Engineer: The target is a lysozyme from Thalassobaculum. The site poses a mixed problem: greasy side chains such as leucine and isoleucine sit beside charged arginines and an aspartate, and loops expose backbone groups that want hydrogen bonds. How does a small helical binder satisfy all of that at once? These are the starting sequences.

Target: MLITADDYLPIARRFEGDIPWLYLDTVDKVTIGIGHMLPNAAAVGAIPLGRNGQAASDADKQTAYAAVAAATDRALRGAKAFQDLSDLRITPEQSADLFRSKFAEIFAETQRRFKTVGGGFAAWPARVQLATLDMAYNLGPQGLYSGFPTFRTKGLAVRDYQVCAEECRRIGPSPARNAWTRDQFEAAAQEARG
Starting binder: SRYYYLSRHQRNFLRFVQRRIDLEDREDEEEGSSSSSSRRRRQLRLQMRQVIKEIHAAEEEGSSSYEDLLFKLNDLKDELD

In silico complex, binder last:
Amino acid sequence: MLITADDYLPIARRFEGDIPWLYLDTVDKVTIGIGHMLPNAAAVGAIPLGRNGQAASDADKQTAYAAVAAATDRALRGAKAFQDLSDLRITPEQSADLFRSKFAEIFAETQRRFKTVGGGFAAWPARVQLATLDMAYNLGPQGLYSGFPTFRTKGLAVRDYQVCAEECRRIGPSPARNAWTRDQFEAAAQEARG
Amino acid sequence: SRYYYLSRHQRNFLRFVQRRIDLEDREDEEEGSSSSSSRRRRQLRLQMRQVIKEIHAAEEEGSSSYEDLLFKLNDLKDELD
Repeated sequence: MLITADDYLPIARRFEGDIPWLYLDTVDKVTIGIGHMLPNAAAVGAIPLGRNGQAASDADKQTAYAAVAAATDRALRGAKAFQDLSDLRITPEQSADLFRSKFAEIFAETQRRFKTVGGGFAAWPARVQLATLDMAYNLGPQGLYSGFPTFRTKGLAVRDYQVCAEECRRIGPSPARNAWTRDQFEAAAQEARG
Repeated sequence: SRYYYLSRHQRNFLRFVQRRIDLEDREDEEEGSSSSSSRRRRQLRLQMRQVIKEIHAAEEEGSSSYEDLLFKLNDLKDELD
């Protein structure tokens, strides 16, 4: 049985935060909500940013995007450092809706790439699906698929979740996020044994 | 197929780390602190710079050893944090 967006939502909130203003991530990508990265300025038009309960104009969104994108000196200090660059915000419900949309896109692409790997997502334990999806949410589906060949071919493909635990560590994410991911695969390996 | 080239994710990580240690070096020069904490952080940053050089050298040689070096660099970054 496949995991859902609501299964992953609390995990994504824990590790990506849920930020109602535009900020830069650690690689200078404009981001909002629950790790919702905008690929370019045009993408901000689709974000339901508002002010005082009223939808912002496209011009206001572009101005806010440009101000945030230019503030690369603040990226080293985290999302809170961007709070005062714009008064535009999304609501928690708008953030959750953006998350569900992004989740659907990422999960569909990840499932497609891993279709023949260990029987595909629906055949994997839920904790394996969640941990693998979190890796793809962080790295992008292609980044996970091509960047972690031992994890994929010696772990997932043959359902050896101990290899997954040994091979899932990423550079960049917090120690807590890497540990959580490893713990899911170790637990899955234990459950498979017994 | 040469899987020993740095991926986009790996290059982005290196850029972030380099920017972080450059910023801390500037702040350290402005303060001039000689505390044991400041000395330990300076030593960590020196180690990180050396590891970055080794990563680029390994990539140029086509060696897969840069992957282990990336994890060493990440461990040093986590210790600095």

Analyst: One caution first: nobody has measured binding here, and the structures and verdicts alike are computed. In the starting model, the binder's helices 1 and 3 make the contacts. Helix 1 runs past the target's L76, D28 and L139, while helix 3 lies along the loop from R169 to P175.

Engineer: Start with helix 1. The first candidate changes F to S at position 16. What does F16 do?

Analyst: Its ring packs against the target's T26 and L76. The swap is expected to hurt badly: the candidate is far inferior by the score, and the baseline stays. The model no longer settles on a clear way of docking, so no new contacts can be read. Probably the small, polar serine leaves L76 without a greasy partner.

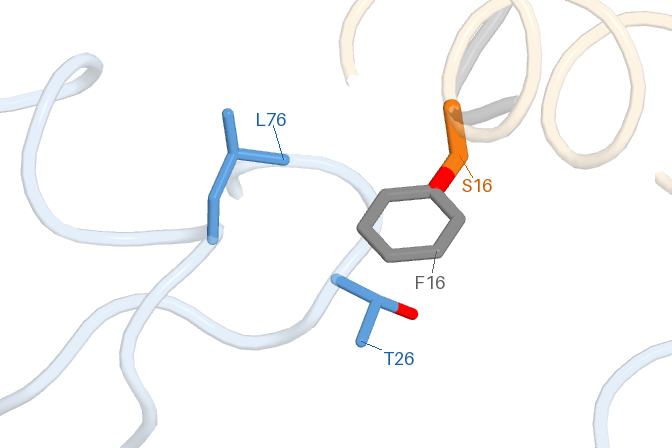
Close-up of F16S, old side chain gray and new one orange, laid onto the earlier design's pose, with the target's T26 and L76 in blue. These views use one predicted model apiece and draw its polar contacts as dashes; some don't hold up in repeat predictions, and the text doesn't count them.

Engineer: Now helix 3, with N to G at position 74.

Analyst: N74 packs on the target's I171, and its side chain hydrogen-bonds to the backbone of G172. By the score, the glycine version is far inferior, so the baseline is unchanged. Again the predicted docking is too uncertain to read. Glycine has no side chain to make either contact, which likely matters.

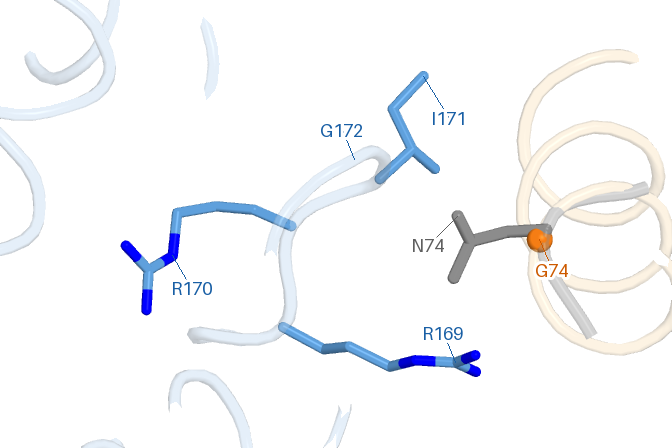
Close-up of N74G, laid onto the earlier design's pose, with the target's R169, R170, I171 and G172.

Engineer: Same position, same baseline, but N to D at position 74?

Analyst: This starts from the same N74 contacts, and here the score puts the candidate far ahead; it becomes the baseline. D74 keeps the I171 and G172 contacts and adds a salt bridge with the target's R169. Elsewhere, the binder's R15 now pairs with the target's D28, and K77 packs on G172. The likely reason is charge: aspartate is negative and R169 positive, whereas asparagine is neutral.

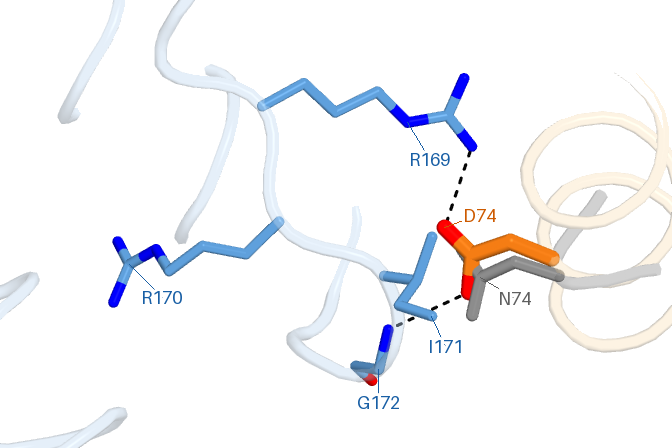
Close-up of N74D, with the target's R169, R170, I171 and G172.

Engineer: Next, two swaps together: F to Y at position 16 and F to Y at position 71.

Analyst: F16 covers T26 and L76; F71, on helix 3, packs on R169 and I171. The pair is expected to help, and the candidate is superior by the score, so it is the new baseline. Y16 keeps its old contacts. Y71 keeps its own and gains a hydrogen bond to the backbone of R169, though K77 loses its packing on G172. Tyrosine keeps the aromatic ring and adds a polar hydroxyl, which may be the benefit, but the two swaps are not separated.

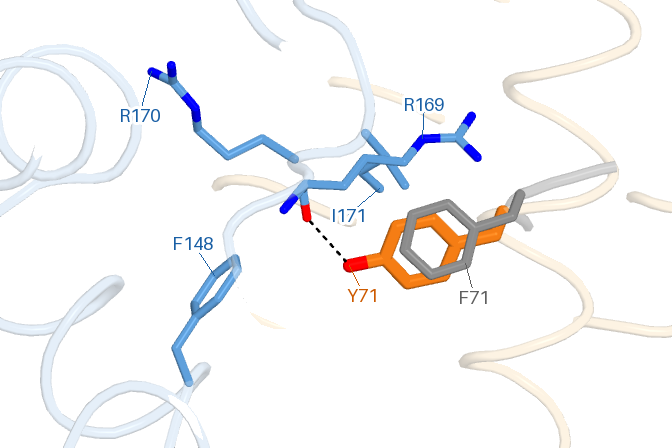
Close-up of F71Y, with the target's F148, R169, R170 and I171.

Engineer: Then N to F at position 12, with D to W at position 75.

Analyst: N12 packs on the target's V27, and D75 forms a salt bridge with R169. Together the swaps look costly: far inferior by the score, with the baseline kept. F12 still packs on V27, but W75 only grazes R169, and the binder's E27 loses its salt bridge with the target's R77. Losing negative charge beside R169 is a plausible cause, though N12F cannot be cleared.

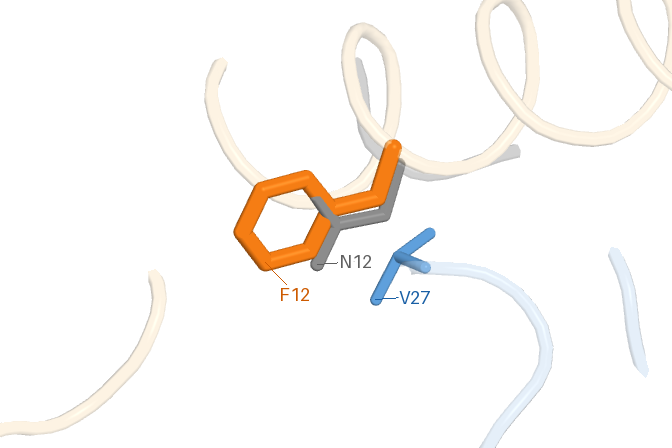
Close-up of N12F, with the target's V27.

Engineer: What about S to D at position 37, on helix 2?

Analyst: S37 has no lasting contact with the target, and neither does D37. The score barely registers the change, and the baseline stands. A residue facing away from the target probably has little say in binding.

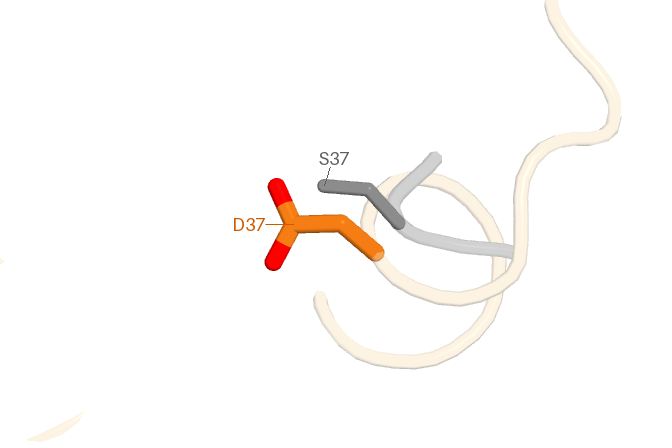
Close-up of S37D, where no target residue is close enough to be drawn.

Engineer: Back to helix 3: Y to I at position 71 and D to T at position 74.

Analyst: Y71 packs on R169 and I171 and hydrogen-bonds to the backbone of R169. D74 holds the R169 salt bridge, the I171 packing and the G172 backbone bond. Far inferior is the verdict, and the swaps are not kept. The predicted complex loses its definition. Between them, the swaps remove an aromatic ring and a negative charge, and either loss could be responsible.

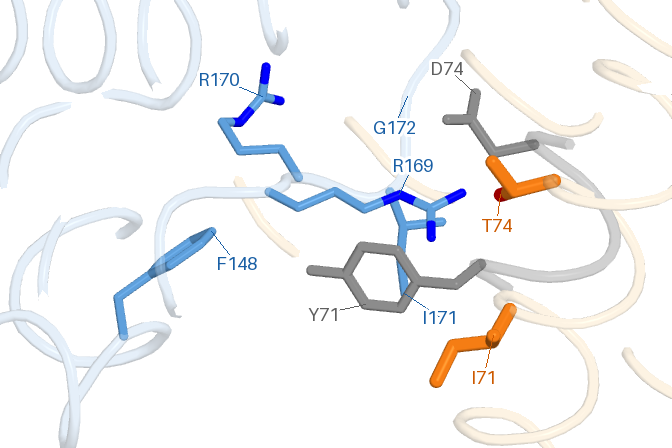
Close-up of Y71I and D74T, with the target's F148, R169, R170, I171 and G172.

Engineer: Three at once: R to M at position 15, R to Y at position 19 and K to Y at position 77.

Analyst: R15 and R19 both pair with the target's D28 and hydrogen-bond to loop backbone, at V27 and T26 respectively. K77 hydrogen-bonds to the backbone of G172. Replacing all three is expected to hurt a great deal, and the baseline holds. No reliable interface remains to inspect. The binder gives up three positive charges, two of them facing an aspartate, which likely contributes; the share of each is unknown.

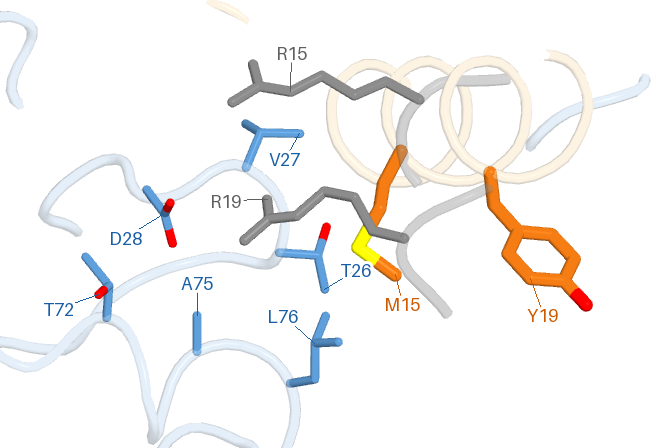
Close-up of R15M and R19Y, with the target's T26, V27, D28, T72, A75 and L76.

Engineer: Another triple: E to G at position 27, L to Y at position 70 and D to E at position 74.

Analyst: E27 has a salt bridge with the target's R77, L70 packs on I171, and D74 makes its three contacts with R169, I171 and G172. This candidate falls far below the baseline, which remains. The model cannot place the binder with any certainty. Glutamate keeps the charge at 74, so charge there cannot be the whole story, and the contacts do not say which swap does the damage.

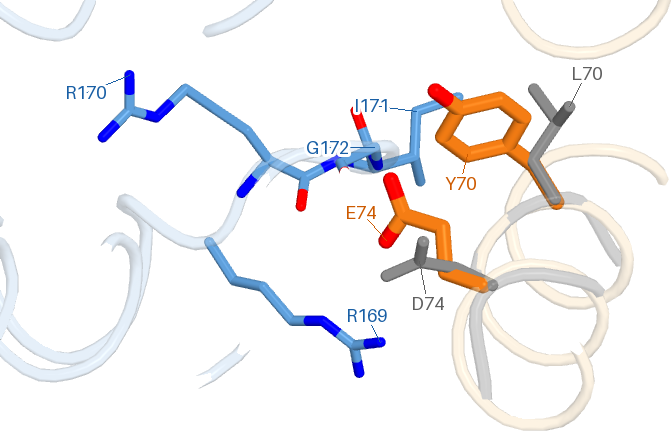
Close-up of L70Y and D74E, laid onto the earlier design's pose, with the target's R169, R170, I171 and G172.

Engineer: Now H to Y at position 9, Q to N at position 10 and D to N at position 78.

Analyst: H9 packs on the target's L139 and hydrogen-bonds to the backbone of I171. Q10 just brushes I171, and D78 packs on P175. The trio is superior by the score and becomes the baseline. Y9 keeps the earlier contacts, adds a hydrogen bond to N138 and packs on N138 and I171 too. N10 and N78 behave as their predecessors do. Nearby, the binder's Y5 now reaches Q142 and S146, and L6 reaches G143. Tyrosine's larger ring may explain the broader contact, although the trio is never split.

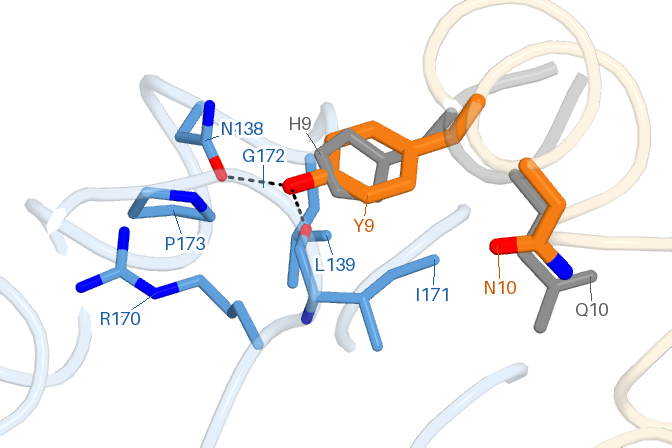
Close-up of H9Y and Q10N, with the target's N138, L139, R170, I171, G172 and P173.

Engineer: On that baseline, L to I at position 70 and D to Y at position 75.

Analyst: L70 packs on I171; D75 holds its salt bridge with R169. The pair is expected to hurt severely, so neither swap is adopted. I70 still packs on I171, but Y75 scarcely meets R169, and Y71 drops its hydrogen bond to that residue's backbone. Y5 and Y9 also lose some packing, on Q142 and N138. Loss of the charge at 75 is the likelier culprit, not a proven one.

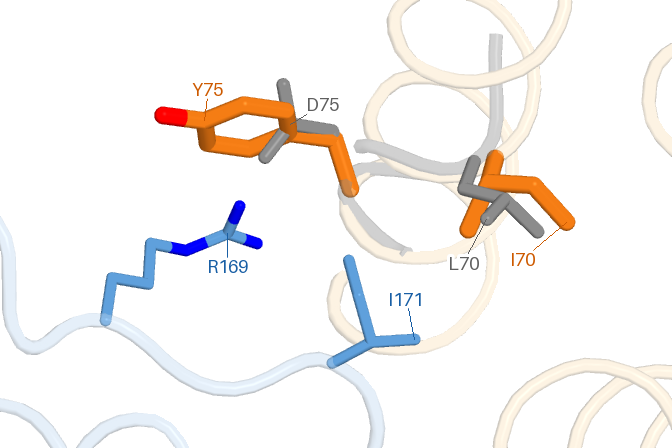
Close-up of L70I and D75Y, with the target's R169 and I171.

Engineer: A gentle one: R to K at position 8.

Analyst: In the starting model R8 sits near the target's K29, a like charge, but in the current baseline it has no steady partner. K8 has none either. The score is essentially level, and the baseline stays. R2 picks up packing on P149 while Y5 loses Q142. Since lysine keeps the positive charge, little change is unsurprising.

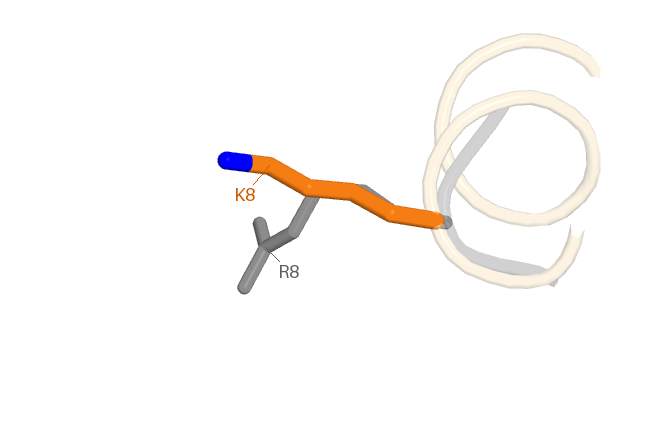
Close-up of R8K, where no target residue is close enough to be drawn.

Engineer: Then Y to Q at position 9, Y to H at position 71 and D to Q at position 74.

Analyst: Y9 spans N138, L139 and I171, Y71 covers R169 and I171, and D74 pairs with R169. The candidate is far inferior by the score; the baseline survives. Q9 keeps only a hydrogen bond, to the backbone of N138. H71 still packs but loses its backbone bond. Q74 bonds to the backbone of R170 and G172, without the salt bridge. Lost aromatic surface at 9 and lost charge at 74 are both reasonable suspects.

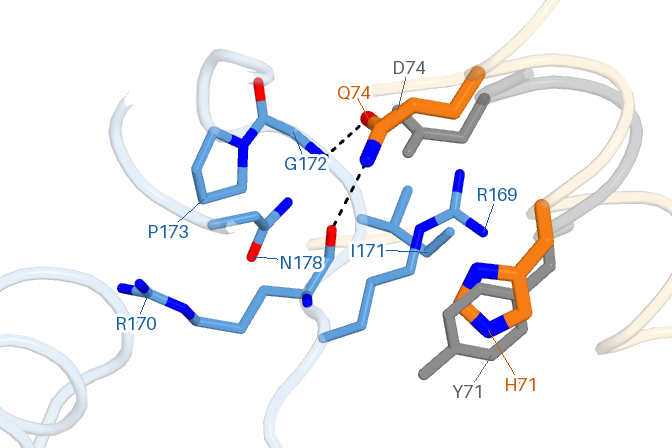
Close-up of Y71H and D74Q, with the target's R169, R170, I171, G172, P173 and N178.

Engineer: E to A at position 60 and D to S at position 68?

Analyst: Neither residue touches the target steadily, before or after. The result is a near tie, and the baseline remains. Only Y5's packing on Q142 disappears. Charge removed away from the interface seems to matter little.

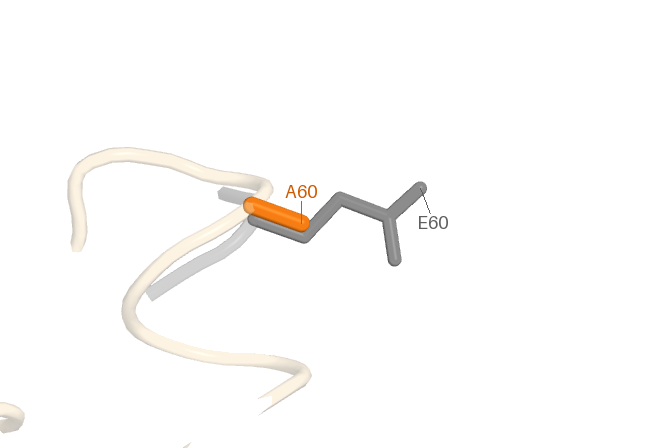
Close-up of E60A, where no target residue is close enough to be drawn.

Engineer: R to S at position 15, L to M at position 70 and D to E at position 74.

Analyst: R15 now only skims V27, L70 packs on I171, and D74 keeps its three contacts. By the score this is another far inferior candidate, and the baseline does not move. The docking becomes too vague to read. M70 is still greasy and E74 still negative, so the contacts leave the cause open.

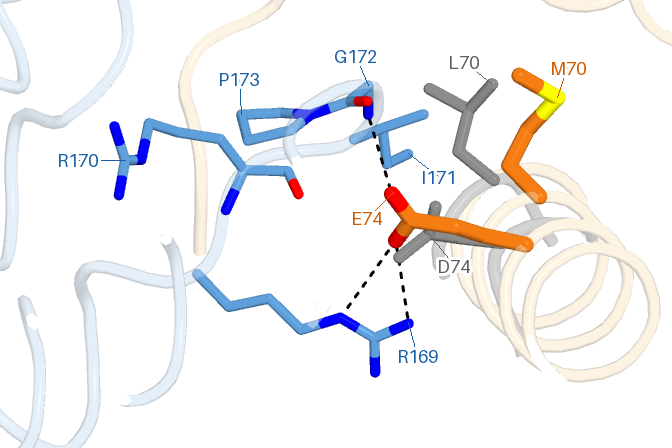
Close-up of L70M and D74E, with the target's R169, R170, I171, G172 and P173.

Engineer: And D to K at position 22 with E to D at position 27?

Analyst: D22 touches nothing steadily, and E27 lightly touches R77. The score hardly shifts, so the baseline is retained. D27 forms a salt bridge with R77, and L23 packs there too, yet these additions bring no predicted gain. The contacts do not explain why.

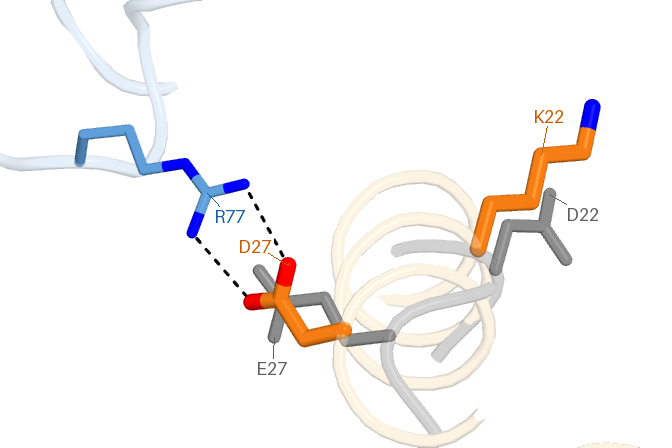
Close-up of D22K and E27D, with the target's R77.

Engineer: So which design is the overall best, and what does this target want?

Analyst: The best is the candidate that brings in Y9, N10 and N78, on top of D74, Y16 and Y71. It is far superior to the start by the score.

Final binder: SRYYYLSRYNRNFLRYVQRRIDLEDREDEEEGSSSSSSRRRRQLRLQMRQVIKEIHAAEEEGSSSYEDLLYKLDDLKNELD

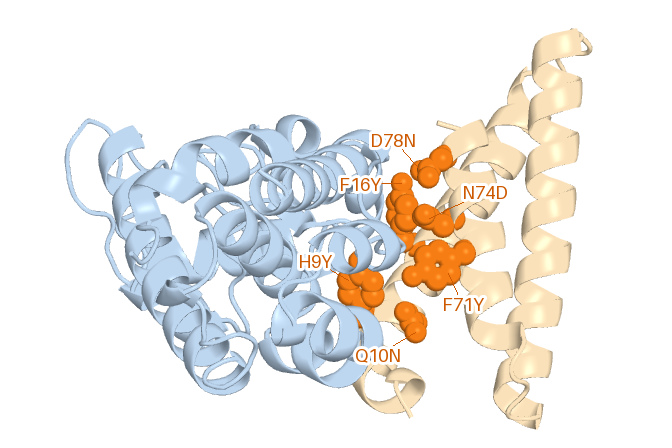
The whole final complex, target pale blue and binder pale orange, with the side chains that differ from the start as orange spheres.

Engineer: What should a designer take from it?

Analyst: The predictions favor aspartate at 74, facing R169 and G172. This is the firmest lesson, because asparagine and glycine are each compared with little else changed. Threonine, glutamine and glutamate appear only in losing combinations. Keep aspartate at 75 as well; tryptophan and tyrosine there both lose the R169 salt bridge, always alongside another swap.

Position 16 wants a large aromatic over L76, and serine alone is predicted to be ruinous. Tyrosine suits 71 and 9, though its gains come in groups. Leucine at 70 is the safe choice against I171, since every candidate that replaces it fares badly, never alone. R19 offers positive charge to D28, and K77 reaches the G172 backbone; both are best kept, though they are tested only together. R15's contacts come and go, so its role is less certain.

Avoid trimming the aromatic contacts or removing negative charge near R169. Positions 8, 22, 37, 60 and 68 look tolerant of the swaps tried, so they offer freedom rather than predicted affinity.